User: The target is an aspartyl-phosphate phosphatase Spo0E family protein from Blautia producta.

Target sequence: MFPYAYRTQQEEEAERTRSVAMRDKELEIRIEDARQRLDRAITEKRGMQTIMALSQILDRLIEEHICINQNNAELVG

Starting nanobody, numbered sequentially along the chain: QVQLVESGGGLVQAGGSLRLSCAASGSTSGIDAMGWYRQAPGKQRELVAAIFISGRIKYADSVKGRFTLSRDNAKNTVYLQMNSLKPEDTAVYYCNVYVGGFYWGQGTQVTVSS

In silico complex, binder last:
Amino acid sequence: MFPYAYRTQQEEEAERTRSVAMRDKELEIRIEDARQRLDRAITEKRGMQTIMALSQILDRLIEEHICINQNNAELVG
Amino acid sequence: QVQLVESGGGLVQAGGSLRLSCAASGSTSGIDAMGWYRQAPGKQRELVAAIFISGRIKYADSVKGRFTLSRDNAKNTVYLQMNSLKPEDTAVYYCNVYVGGFYWGQGTQVTVSS
């Protein structure tokens, strides 16, 4: 019975790379959804307060994506 | 498909100024962010400044008060005015845009001599 699994450094690095790629893709999906909500609000003329709020949501998602990509530029080509 | 054209890098004395330009062309509708990153030898690439679709600008703490990012929306161009330059600002500076993904310029060298 193996109560604790030991992994090599290569296995840990590969898992980190896959985890970053998954989070990166999830953020891209959330960014696209936020972009669509913003575009819809503009088309529907829902007012400047609503448009600004949706723009700020989009900004924050892209900022998070920047942070992830800045930390992992060496791992993702 | 976006092309980025960078200019304005070079050699400058400490305390001096440079202005970088980055013009985006091609499929530029839907650009949600534009900005500048830099990478010094042996260091990770780091954000210097970005302007987002809301108009909000984010600066790295190390450049606040010295660098100013601006955008000409009609030309899809961003400018980075770099004042009070320090040797620590020496790096390759990369223009970046977000449009369904990140697109990068080829980089321009900035060298600040003491």

Advisor: Every structure and every change in binding here comes from computation, not from measurement.

User: Could F52->R, Y98->L and F102->S together cost the binder some of its grip on the target?

Advisor: Yes, the predicted grip loosens. In CDR2, R52 forms salt bridges with target D59 and E63, where F52 only packed. But in CDR3, L98 loses target I62, and S102 trades packing on target H65, I66 and N69 for a backbone hydrogen bond to E28. The binder also shifts. The new charge pairs may not repay the lost aromatic packing, though no single mutation can be blamed. The starting design remains the parent sequence, the best so far, on which each step builds.

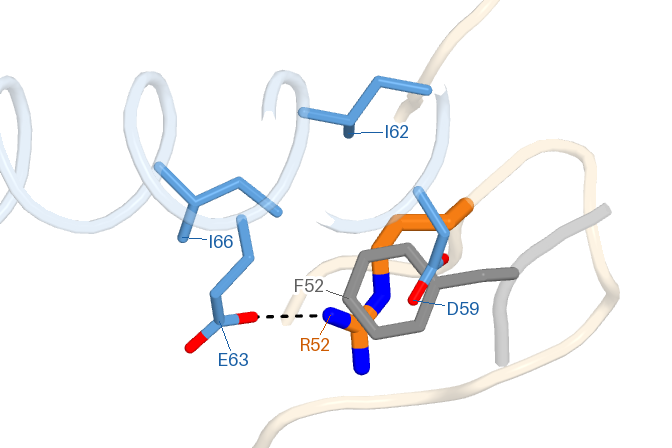
F52->R beside target D59, I62, E63 and I66, with the old side chain gray, the new one orange and target residues blue. These views use one predicted model apiece and draw its polar contacts as dashes; some don't hold up in repeat predictions, and the text doesn't count them.

User: In which direction do I53->N, S54->N and F102->W push binding?

Advisor: Sharply downward in the prediction, with no reliable placement of the binder. In the parent sequence, I53 rests on target L38, S55 and L58, S54 hydrogen-bonds to target D59, and F102 covers target H65, I66 and N69. Polar asparagine may suit the leucines poorly, and tryptophan may be too bulky, but these effects cannot be separated.

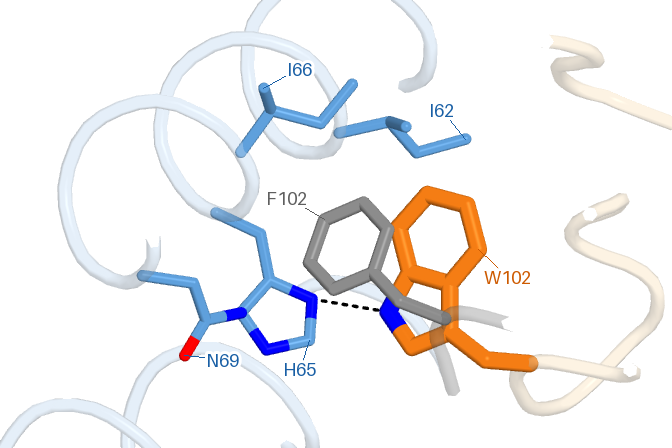
F102->W with target I62, H65, I66 and N69.

User: How does D32->Y alter the way the binder recognises the target?

Advisor: Predicted recognition worsens. D32, in CDR1, makes a salt bridge with target R35 and packs against I62. Tyrosine still touches R35, reaches target L58 and hydrogen-bonds to D39, but gives up I62 and the charge pair. That suggests a negative charge facing R35 is worth more than the added reach.

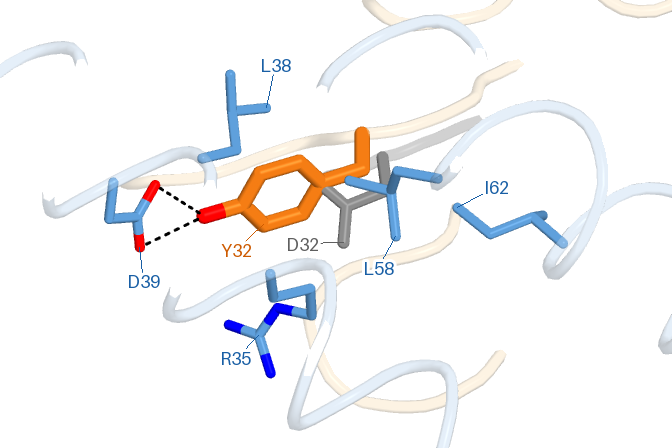
D32->Y among target R35, D39, L58 and I62.

User: Can you help me understand the effect of S54->D, R56->L and Y98->N on recognition?

Advisor: It is predicted to suffer badly, and no trustworthy complex emerges. D54 would bring a negative charge beside target D59, L56 cannot keep the arginine's salt bridge to target E63, and N98 removes the ring lying on target I31, I62 and H65. Any of these could contribute.

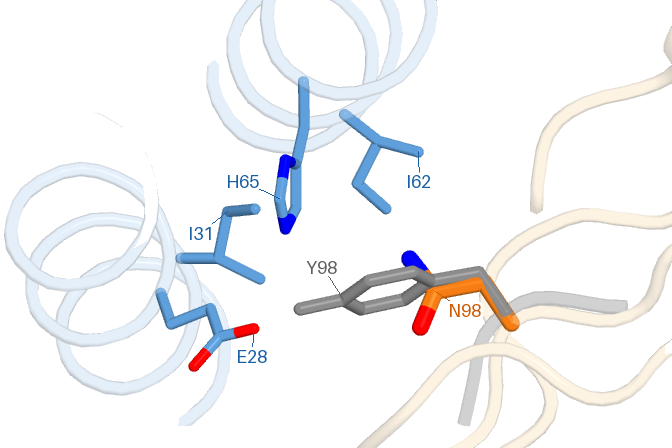
Y98->N, laid onto the parent sequence's pose, with target E28, I31, I62 and H65.

User: Could S54->E alone weaken the binder's hold?

Advisor: Yes, the modelled hold weakens, and the binder's position becomes uncertain. S54, in CDR2, sits against target S55 and hydrogen-bonds to D59 through both backbone and side chain. Glutamate is longer, lacks the hydroxyl and would probably repel that aspartate.

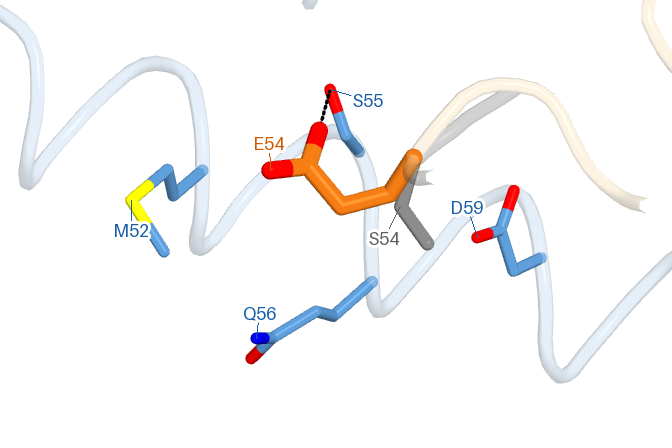
S54->E near target M52, S55, Q56 and D59.

User: Which way does S54->I move binding?

Advisor: Downward, by the prediction. Isoleucine packs on target M52 and S55, but the hydrogen bonds to D59 disappear. Since an uncharged replacement also does worse, repulsion cannot be the whole story: the position seems to want a small hydrogen-bond donor.

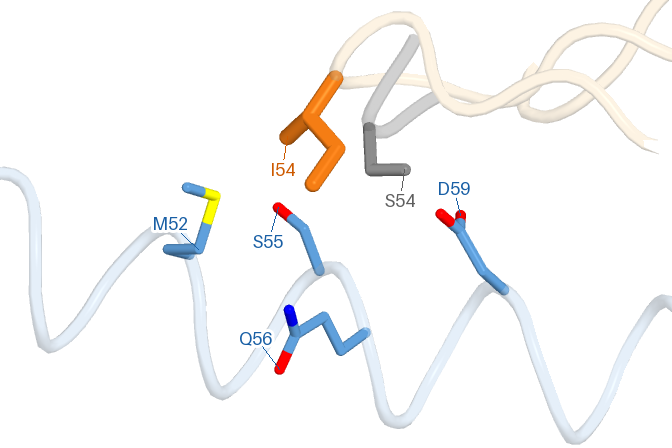
I54 in place of serine, with target M52, S55, Q56 and D59.

User: What does F52->P do to the way the binder recognises the target?

Advisor: Computed recognition becomes far worse, with no dependable binding arrangement. F52 spreads across target D59, I62, E63 and I66, in the middle of the helical face. Proline cannot cover that surface, and its constrained backbone may also distort CDR2.

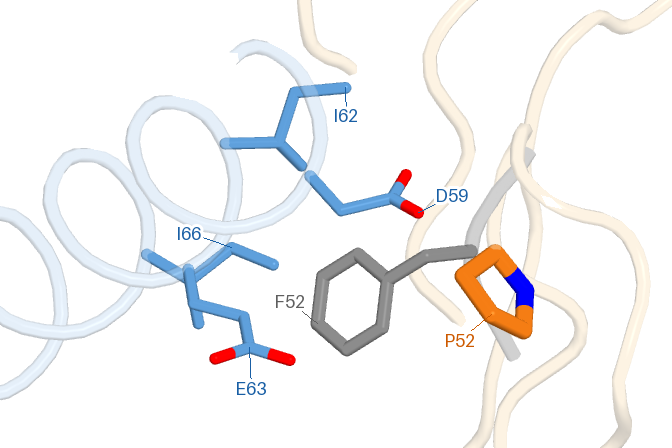
F52->P facing target D59, I62, E63 and I66.

User: I wonder how A33->G affects the binder's recognition of the target.

Advisor: Recognition is expected to suffer. A33, in CDR1, only grazes target I62, and glycine makes no lasting contact. So faint a touch hardly explains the loss; extra backbone flexibility is one possibility.

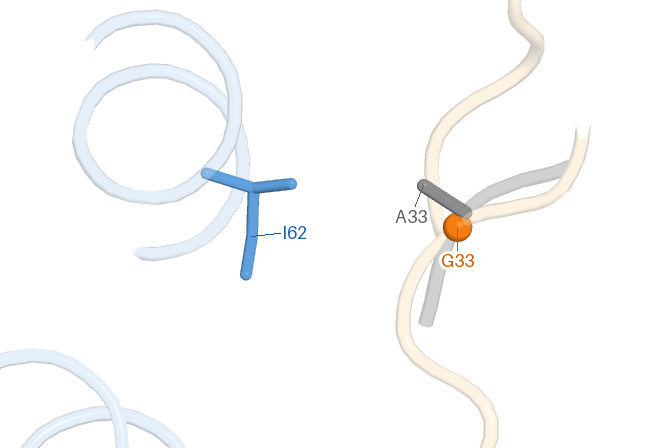
A33->G next to target I62.

User: Could Y98->A cost the binder some grip?

Advisor: Yes, the predicted grip slackens. The tyrosine lies against target I31, I62 and H65, whereas alanine just brushes I62. The binder shifts, and its F52 loses target I66. Its framework gains a backbone hydrogen bond from R45 to target Q70 and packing of W104 on target A73, but these apparently cannot replace a large ring on that mostly hydrophobic patch.

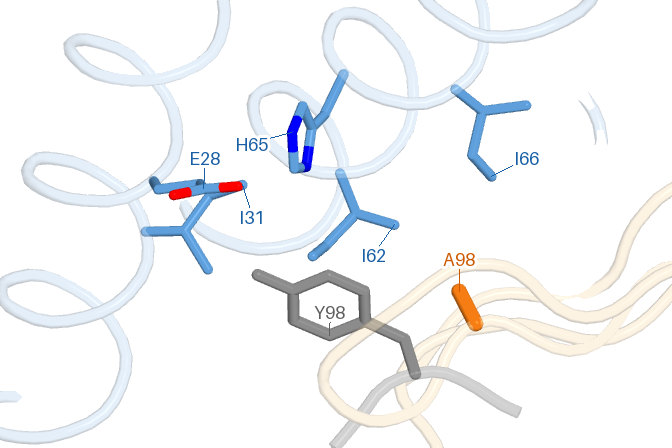
Y98->A with target I31, I62, H65 and I66.

User: In which direction do A33->K, F52->W and R56->Y take binding?

Advisor: Steeply downward in the model, which cannot settle on a position for the binder. Lysine puts a long, charged chain where alanine skimmed target I62, tryptophan enlarges the central ring, and tyrosine forfeits the salt bridge to target E63. Crowding and lost charge pairing are both plausible, but neither is isolated.

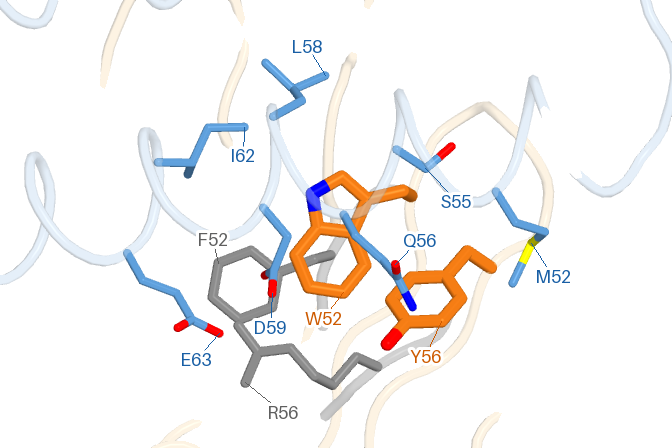
F52->W and R56->Y, with target residues including D59, I62 and E63.

User: How does V99->A change recognition?

Advisor: Predicted recognition is essentially unchanged. Although position 99 is in CDR3, neither valine nor alanine keeps any contact with the target, so trimming it seems to matter little. The mutation is not carried forward.

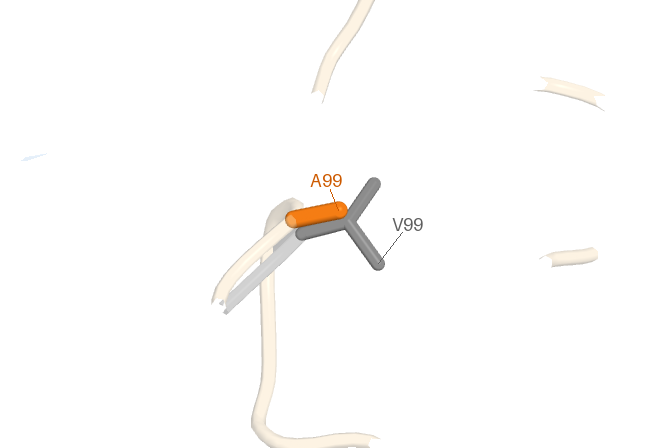
V99->A, with no target residue near enough to be drawn.

User: Could you help me understand the effect of F52->Y on how well the binder recognises the target?

Advisor: Recognition is predicted to improve. Tyrosine keeps the packing on target D59, I62 and E63 but lets go of I66. The binder shifts, bringing its framework against the end of the helix: its Y37 packs on target Q70, its Q44 on target N71, and its R45 makes a backbone hydrogen bond to Q70. The new hydroxyl shows no hydrogen bond to the target, so the gain may come from keeping a ring while resettling the binder. This becomes the parent sequence.

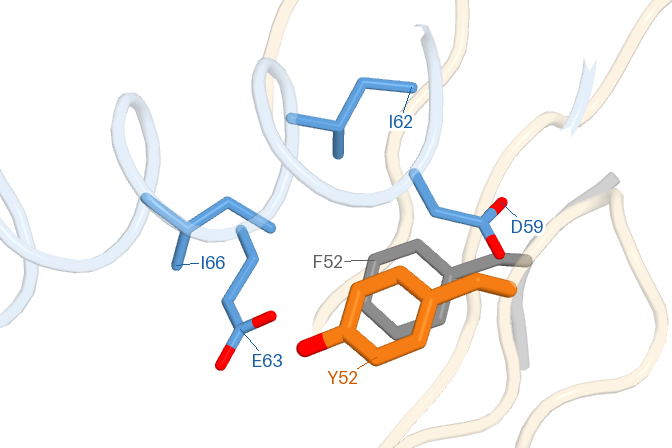
F52->Y against target D59, I62, E63 and I66.

User: Might S29->Y, I53->V and F102->M loosen the binder's grip?

Advisor: No, the predicted grip tightens. Position 29, in CDR1, stays clear of the target. V53 retains isoleucine's packing on target S55 and L58 and its backbone hydrogen bond to D59. M102 covers target H65, I66 and N69 as phenylalanine did, though it loses L75, and the binder's Y103 loses target G77. These contacts do not explain the gain, and no one mutation can take the credit. All three join Y52 in the new parent sequence.

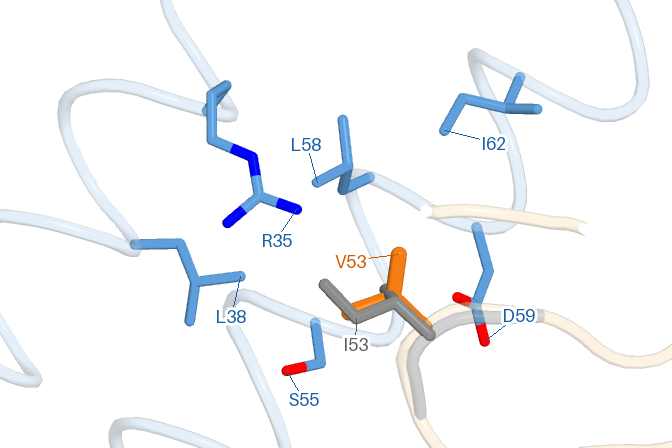
I53->V with target L38, S55, L58 and D59.

User: Where do Y52->H, S54->T and Y98->R push binding?

Advisor: Far downward, according to the prediction, leaving no credible bound position. Histidine shrinks the ring on target D59 and E63, and threonine adds a branch beside D59. Y98 now packs on target I31, I62, H65 and I66 and hydrogen-bonds to H65, so arginine would put a charge on a largely nonpolar surface. Which matters most is unclear.

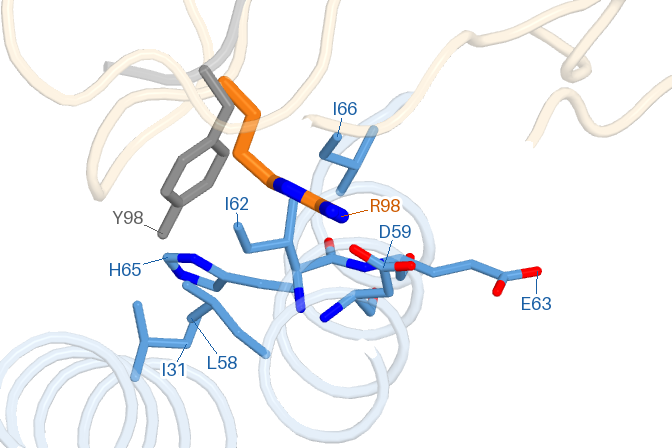
Y98->R, overlaid on the parent sequence's pose, with target I31, I62, H65 and I66.

User: How do G30->D, S54->A and Y98->F alter recognition of the target?

Advisor: It worsens in the model. D30, in CDR1, loses glycine's faint touch on target R35 and forms no salt bridge. A54 packs on target S55 and Q56 and keeps the backbone hydrogen bond to D59, but loses the side-chain one. F98 stays on target I31, I62 and H65, without the I66 contact or the hydrogen bond to H65.

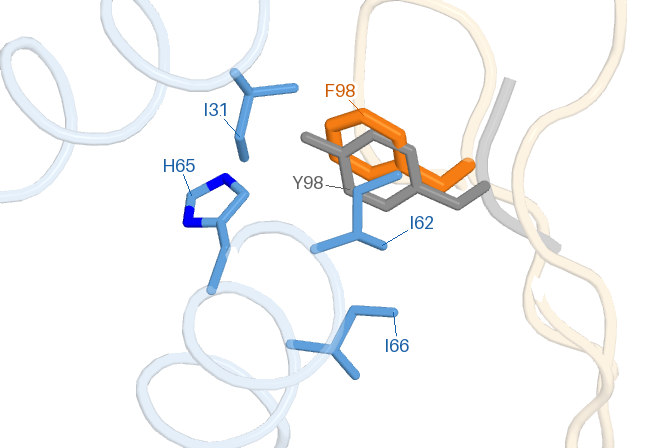
Y98->F with target I31, I62, H65 and I66.

User: I wonder what Y98->F does to recognition on its own.

Advisor: Predicted recognition looks about the same. Phenylalanine again drops target I66 and the hydrogen bond to H65 while packing on I31, I62 and H65, so the ring seems to matter more than the hydroxyl. The previous step's loss therefore probably involves G30->D, S54->A or the combination. The parent sequence keeps Y98.

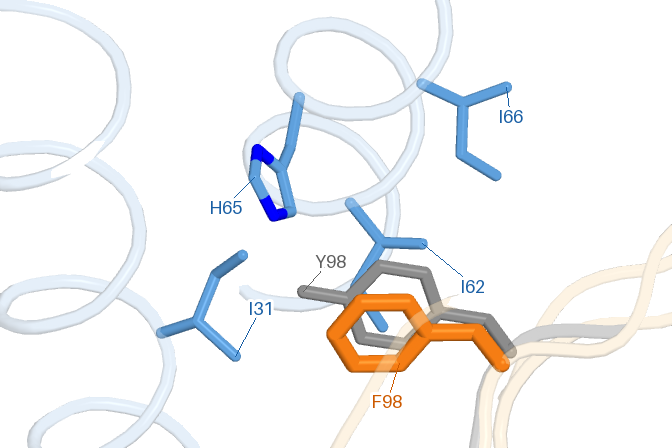
The lone Y98->F mutation beside target I31, I62, H65 and I66.

User: Could Y52->S, S54->D and Y98->P cost the binder some of its hold?

Advisor: Yes, the computed hold weakens greatly, and the binder cannot be placed with confidence. The ring on target D59 and E63 is gone, as is the ring on target I31, I62, H65 and I66, and D54 would face the like-charged target D59. This fits the earlier single mutations at these positions, without showing each one's share.

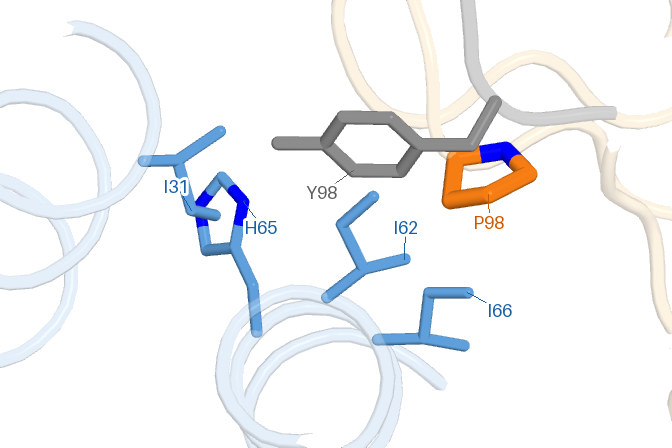
Y98->P, laid onto the parent sequence's pose, with target I31, I62, H65 and I66.

User: In which direction do Y52->F, G100->R and M102->F push binding?

Advisor: Strongly downward in the prediction. F52 regains target I62 and I66, F102 touches the same residues as methionine, and R100, in CDR3, forms a salt bridge with target E32 where glycine made no contact. The binder's K58 also gains packing on target E63. However, its Y37 loses target I66 and Q70, and its Y98 loses the hydrogen bond to target H65. Undoing the earlier gains at 52 and perhaps 102 may contribute, as may replacing a flexible glycine, but the contacts alone do not account for so large a drop.

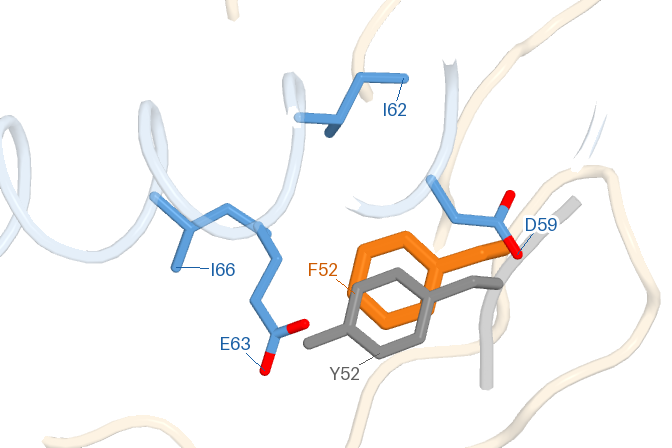
Y52->F facing target D59, I62, E63 and I66.

User: Which design comes out best overall?

Advisor: The one carrying S29->Y, F52->Y, I53->V and F102->M. It is predicted to bind far better than the start, with a confidently modelled interface.

Its sequence is: QVQLVESGGGLVQAGGSLRLSCAASGSTYGIDAMGWYRQAPGKQRELVAAIYVSGRIKYADSVKGRFTLSRDNAKNTVYLQMNSLKPEDTAVYYCNVYVGGMYWGQGTQVTVSS

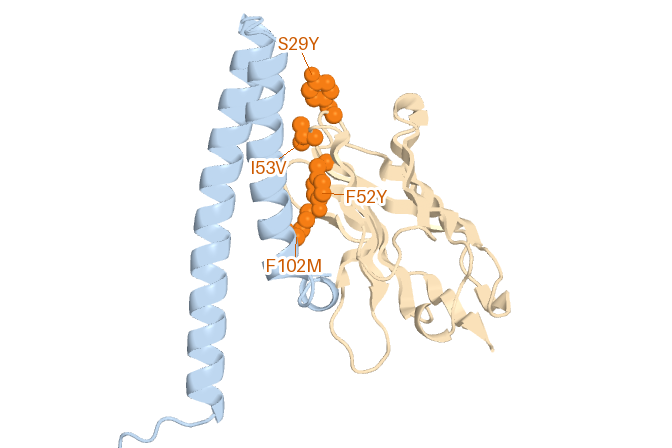
The whole final complex, with the target pale blue, the binder pale orange and the side chains that differ from the start as orange spheres.

User: What does this target want from a binder?

Advisor: The predictions favor covering its helical surface around I31, I62, H65 and I66 with nonpolar side chains, and pairing the charges alongside. On the binder, that means an aromatic ring at 98, either tyrosine or phenylalanine, and tyrosine at 52, over target D59 and E63. Valine at 53, on target L58, and methionine at 102, on target H65, I66 and N69, fit well, although their benefit appears only as a group with Y29.

For polar contacts, the predictions favor serine at 54 for target D59 and aspartate at 32 for target R35. The binder's R56 and K58 pair with target E63, though neither is tested alone, and its framework residues Y37, Q44, R45 and W104 extend the interface toward target Q70 and N71.

They disfavor acidic or bulky residues at 54, proline at 52, glycine at 33 and stripping the ring from 98. A new salt bridge is no guarantee either: the variants that add one at 52 or 100, alongside other mutations, are both predicted to bind worse.